Engineer: The target is the regulatory protein RecX from Parasphingorhabdus: MKRLAIRYVERYATSRKKLAVYLHRKIAEREWQDTDPPAVEELVERMASLGYIDDALYAQNKASSLNRRGYGTRRVAHALYQAGIGEADAREAFQISESNSWIAADKFARKRRIGPYAETEQEADICRKQLQAFLRAGHDFDVASRFVFAKPGEEIIAEEQHWQNE

The starting design is a minibinder of 82 residues: MKSLFEKVQESTPQSQVEWLLVDIKGDGKDDIKTNYENIKKKLTPKQAKKLKKIYDLYEKGGKKALKEIKKAAKDLIEDINQ

How does it sit?

Analyst: The prediction finds no reliable placement for it on RecX. All structures and binding outcomes here are computed, not measured. Each round edits the binder and compares the result with the parent, the best design so far.

Engineer: G26Q+N35S changes helices 2 and 3, where neither old residue has a known partner. Does it show enhanced predicted affinity over the parent?

Analyst: No, comparable. Adding an amide and shortening a polar side chain leave the placement uncertain, and the parent stays.

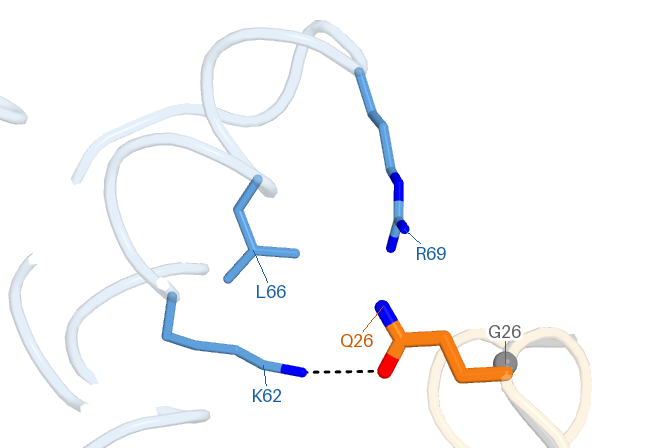
G26Q near target K62, L66 and R69, with the old binder overlaid on the new pose, the old side chain gray, the new one orange and target residues blue. These views use one predicted model apiece and draw its polar contacts as dashes; the description keeps to bonds found in a majority of the models.

Engineer: Can you tell me whether D31F+E37P, replacing acidic residues in helix 3, damages predicted binding?

Analyst: Yes, binding likely suffers. Proline tends to disrupt helices, which may contribute, but there is no dependable pose to check.

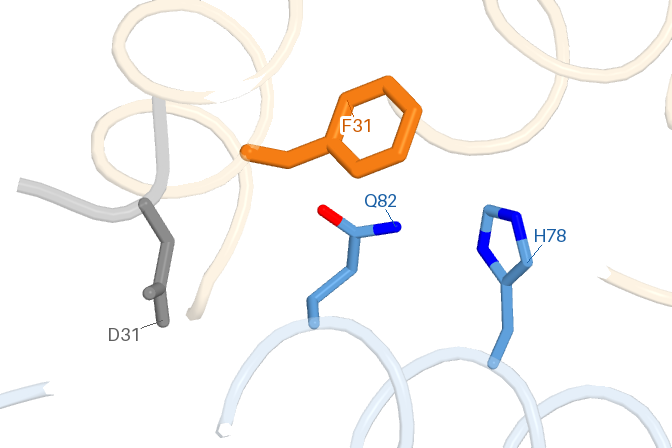
D31F near target H78 and Q82, with the old binder overlaid on the new pose.

Engineer: L4Y+V8L enlarges hydrophobic side chains in helix 1. Claim: it is a better binder than the parent. Agree or disagree?

Analyst: Disagree; it is predicted to bind worse. The extra bulk brings no clear placement, so contacts cannot say why.

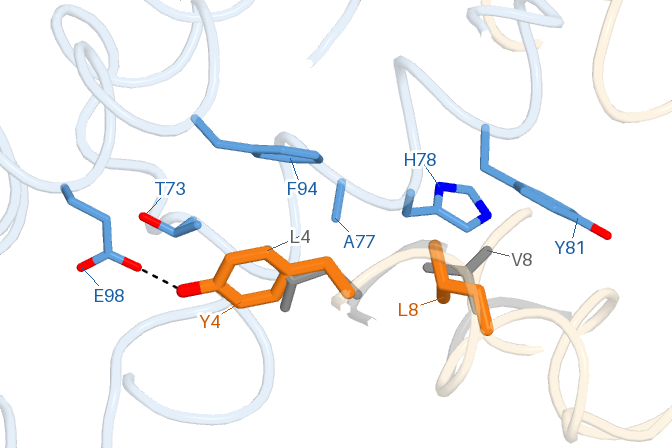
L4Y+V8L with target A77, H78, Y81 and F94.

Engineer: Statement: K33S+N38D, making helix 3 more negative, would impair recognition. True?

Analyst: Not true; predicted recognition stays steady. This shift in charge does not settle the binder anywhere, and we keep the parent.

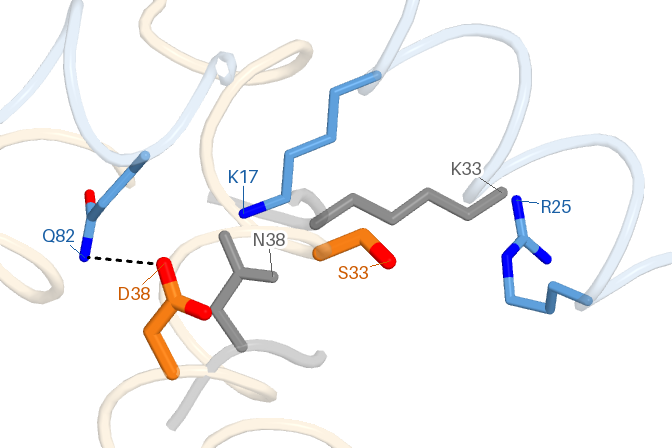
K33S+N38D with target K17, R25 and Q82.

Engineer: M1R+D31Y puts a charge in the opening loop and a ring in helix 3. Is affinity enhanced?

Analyst: No, the expected affinity is diminished, and the pose stays unresolved. Both aromatic replacements for D31 have now fared poorly, though each came with another edit.

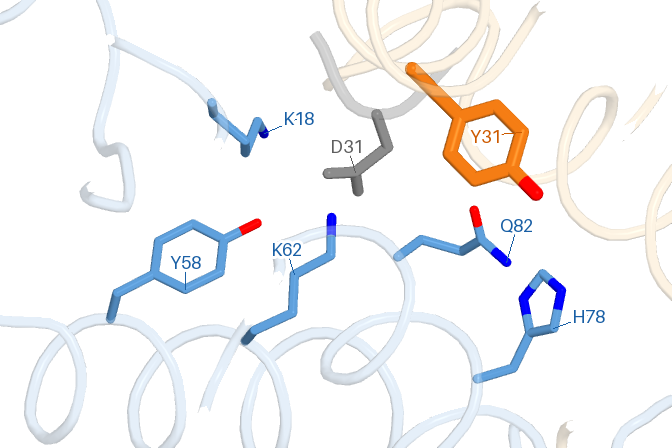
D31Y with target K18, K62, H78 and Q82.

Engineer: Does T34S+N35K, which trims one residue in helix 3 and charges its neighbor, harm binding?

Analyst: Yes, it likely does. Serine favors helices little, and lysine might meet a like charge, but without a trustworthy pose these are guesses.

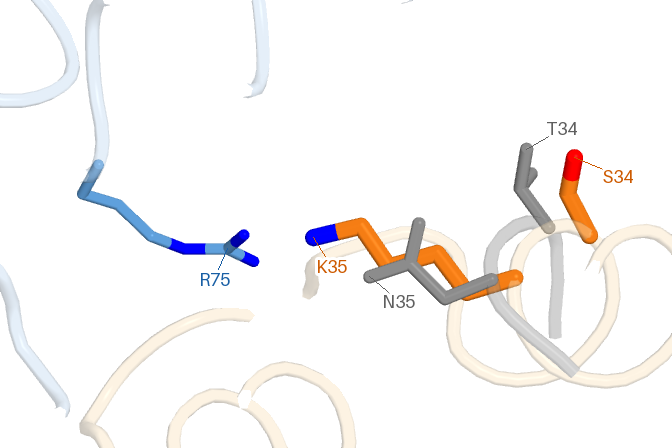
T34S+N35K near target R75, with the old binder overlaid on the new pose.

Engineer: G26N+E37L adds an amide to helix 2 and swaps an acid for a hydrophobe in helix 3. Claim: it beats the parent. Agree?

Analyst: Disagree; modelled binding is worse. The placement remains too uncertain to supply a reason.

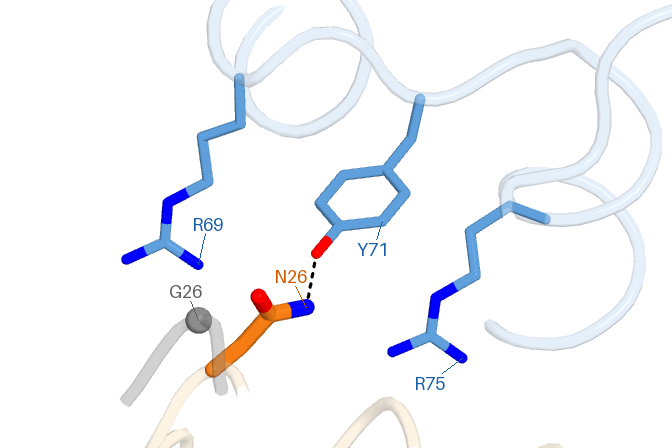
G26N with target R69, Y71 and R75.

Engineer: Q9N+N38Q shortens an amide side chain in helix 1 and lengthens one in helix 3. Recognition would be impaired, true?

Analyst: True, by the prediction. Conservative as the swaps are, the variant falls behind, with no reliable contacts to explain it.

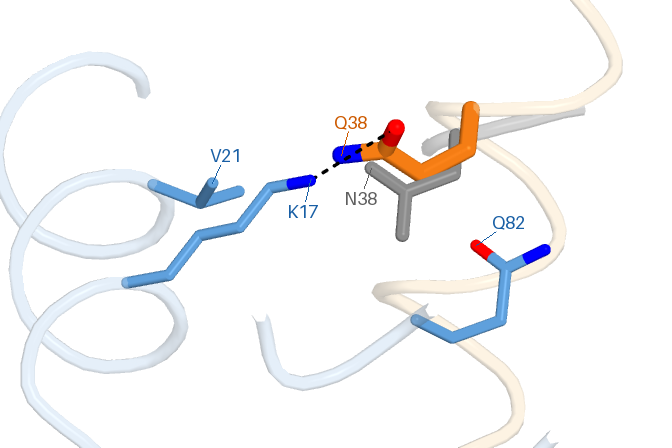
N38Q with target K17, V21 and Q82.

Engineer: K7Y+V22D places a ring in helix 1 and an acid in helix 2, where the old residues have no established partners. Is affinity enhanced?

Analyst: Yes, predicted affinity is enhanced, and a definite pose appears. Binder Y7 lies against target T73, R74, A77 and F94 and hydrogen bonds to E98. Binder D22 forms a salt bridge with target R69, and both touches and hydrogen bonds to Y71. Tyrosine seems suited to a nonpolar patch with a polar rim, and aspartate to a basic site. The edits share the credit, and this becomes the parent.

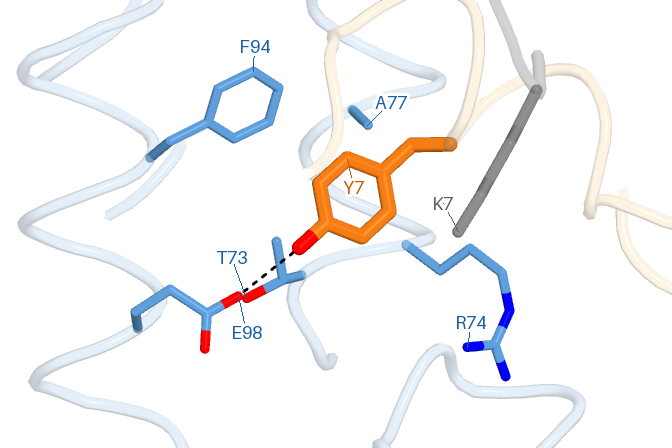
K7Y with target T73, R74, A77, F94 and E98.

Engineer: Binder L4 rests on target A77, Y81 and F94, with a backbone hydrogen bond to E87, while D22 holds R69 and Y71. Does L4F+D22V damage the interface?

Analyst: Yes, binding likely suffers, and the pose becomes uncertain again. Restoring valine removes the charge that paired with R69, and phenylalanine may crowd leucine's site. Either could be responsible.

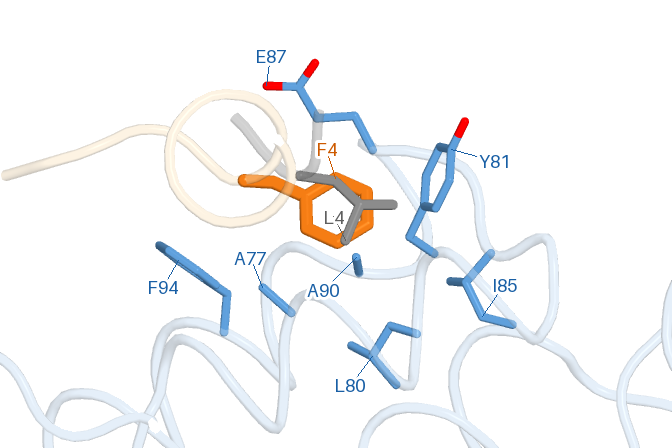
L4F with target A77, Y81, E87 and F94.

Engineer: In helix 3, binder T34 contacts target Q82, while N35 grazes H78 and Q82. Claim: T34L+N35A binds better than the parent. Agree or disagree?

Analyst: Agree; it is predicted to bind far better and becomes the parent. Binder L34 meets target V21, and A35 just brushes Q82. Binder D30 trades its salt bridge with target K18 for one with R25, also leaning on V21, while binder D31 loses its bridge to K62. The new hydrophobic contact may reseat the helix, and both new residues favor helical structure.

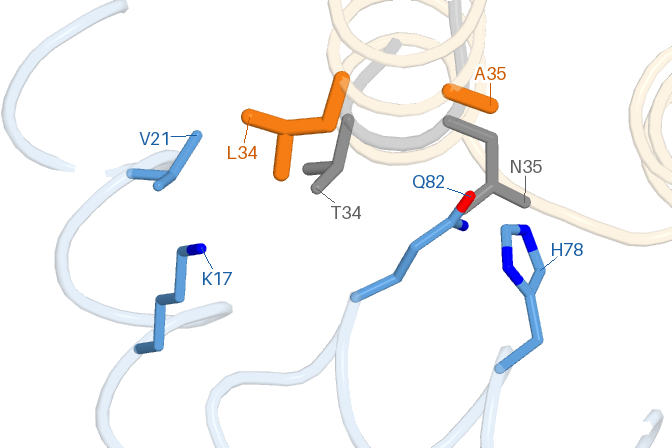
T34L+N35A with target K17, V21, H78 and Q82.

Engineer: Binder V8 touches target Y81. Binder W19, in helix 2, lies along R75, H78 and R136 and hydrogen bonds to the R136 backbone. Statement: V8W+W19S would impair recognition. True?

Analyst: True; predicted recognition is severely impaired. S19 retains only R75. W8 reaches target H78 as well as Y81, but helix 1 shifts its contacts: binder L4 gains some, while F5 loses its backbone bond to E87 and Y7 leaves T73. Losing tryptophan's broad face at 19 is a plausible cause, as is the added bulk at 8.

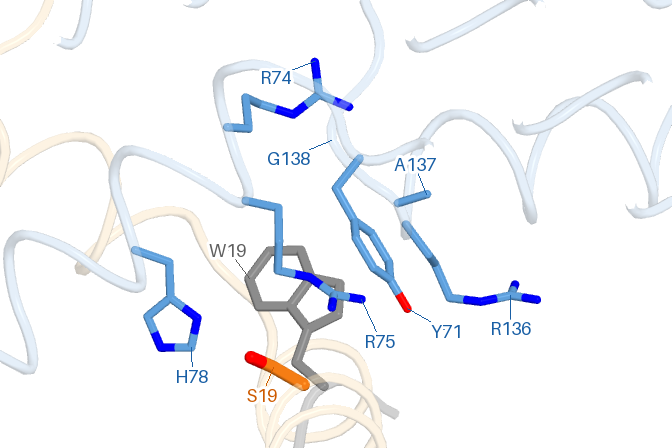
W19S with target R75, H78 and R136.

Engineer: Binder L4 occupies its hydrophobic site by target Y81, and D23, in helix 2, forms a salt bridge with target R75. Does L4R+D23L enhance affinity?

Analyst: No, computed affinity is greatly diminished, and no dependable pose survives. The pair probably mismatches both sites, putting a charge against nonpolar residues and a hydrophobe beside arginine.

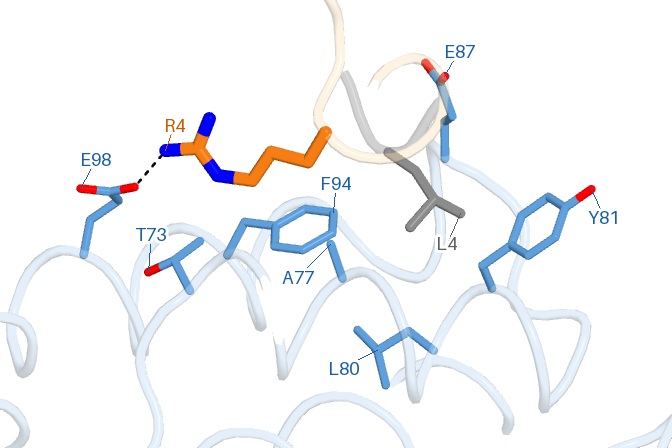
L4R with target A77, Y81, E87 and F94.

Engineer: Binder D22 engages target R69 and Y71, and D30 lies against V21 and R25, pairing with the latter's charge. Can you tell me whether D22Q+D30S damages the interface?

Analyst: Yes, binding likely suffers badly. Q22 keeps its hold on Y71 and adds a hydrogen bond to R75, but the R69 bridge is gone. S30 only skims target Y8, K18 and V21, although binder L34 picks up K17. Neutral hydrogen bonding and so small a side chain apparently cannot replace the lost charge pairs and packing.

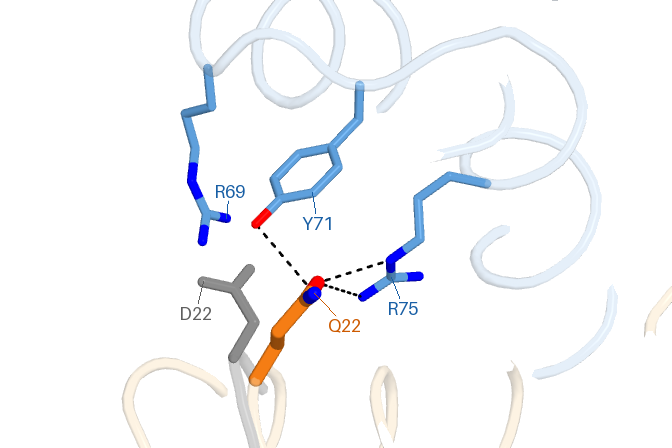
D22Q with target R69, Y71 and R75.

Engineer: Binder D30 has those same contacts with target V21 and R25, while K33, also in helix 3, has no consistent partner. Claim: D30N+K33F is a better binder. Agree?

Analyst: Agree; it is predicted to bind better and is the new parent. F33 takes over the surface of V21 and R25. N30 hydrogen bonds to target Y8 and the K18 backbone and rests against target Y22. Binder L34 adds K18, and binder Y55 hydrogen bonds to R25. The salt bridge at 30 thus looks dispensable when a ring covers that patch and the amide finds other partners, though neither edit is tested alone.

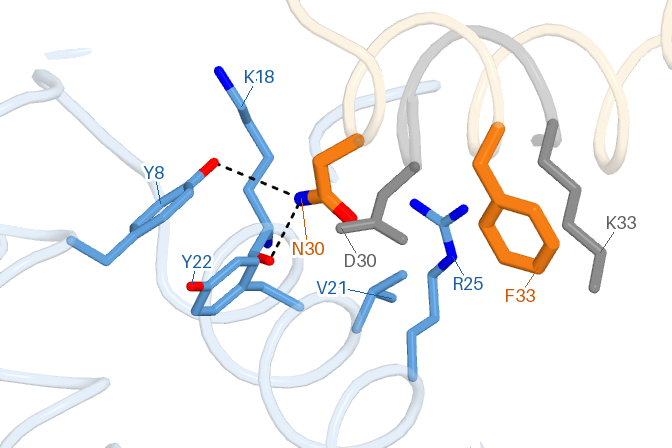
D30N+K33F with target Y8, K18, V21, Y22 and R25.

Engineer: Binder D22 bridges to target R69 and hydrogen bonds to Y71, while A35 lightly touches Q82. Statement: D22Y+A35R would impair recognition. True?

Analyst: True; modelled recognition is far poorer. The tyrosine at 22 makes only glancing contact with target Y71, R75 and R136. R35 meets and hydrogen bonds to Q82, but sits close to the like charge of target R75. Binder D31 gains a backbone bond to Q82, and E10 leaves R74. The lost salt bridge and the repulsion could both contribute.

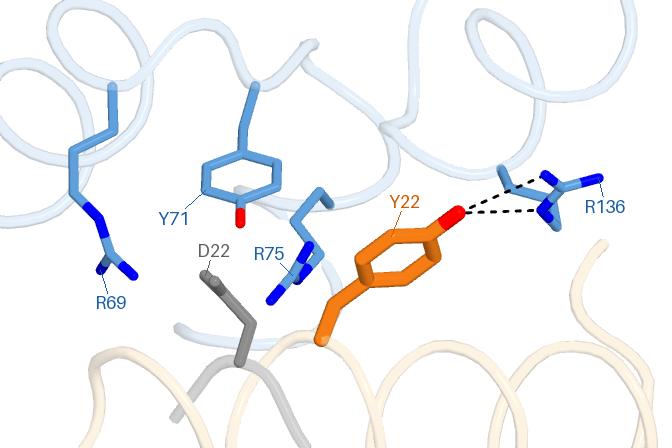
D22Y with target R69, Y71, R75 and R136.

Engineer: Which design comes out best overall?

Analyst: The one carrying K7Y+V22D+D30N+K33F+T34L+N35A, which has a confident interface and is predicted to bind far better than the start: MKSLFEYVQESTPQSQVEWLLDDIKGDGKNDIFLAYENIKKKLTPKQAKKLKKIYDLYEKGGKKALKEIKKAAKDLIEDINQ

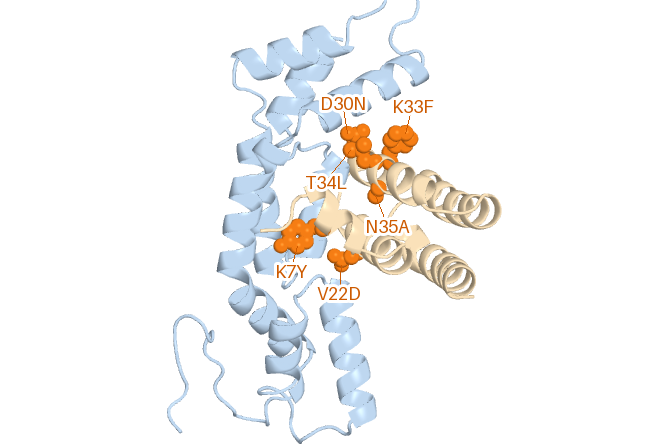
The whole final complex, with the target pale blue, the binder pale orange and side chains that differ from the start as orange spheres.

Engineer: What does this target want from a binder?

Analyst: The predictions favor matching three regions, with the caution that every edit comes paired with another.

On helix 1, they favor L4 and V8 against the target's nonpolar surface around A77, Y81 and F94, plus Y7, whose ring covers the edge and whose hydroxyl reaches target E98.

On helix 2, they favor acids facing arginines: binder E18 with target R136, D22 with R69, and D23 with R75. The large ring of binder W19 spans target R75 and H78.

On helix 3, they favor hydrophobic F33 and L34 over target V21, the amide of N30 beside target Y8, and D31 paired with target K18. Binder Y55 supports this region by bonding to R25, and a small alanine suits position 35.

The predictions argue against enlarging or charging binder position 4, adding bulk at 8 while shrinking 19, removing the acids at 22 or 23, and placing a positive charge at 35, near the target's R75.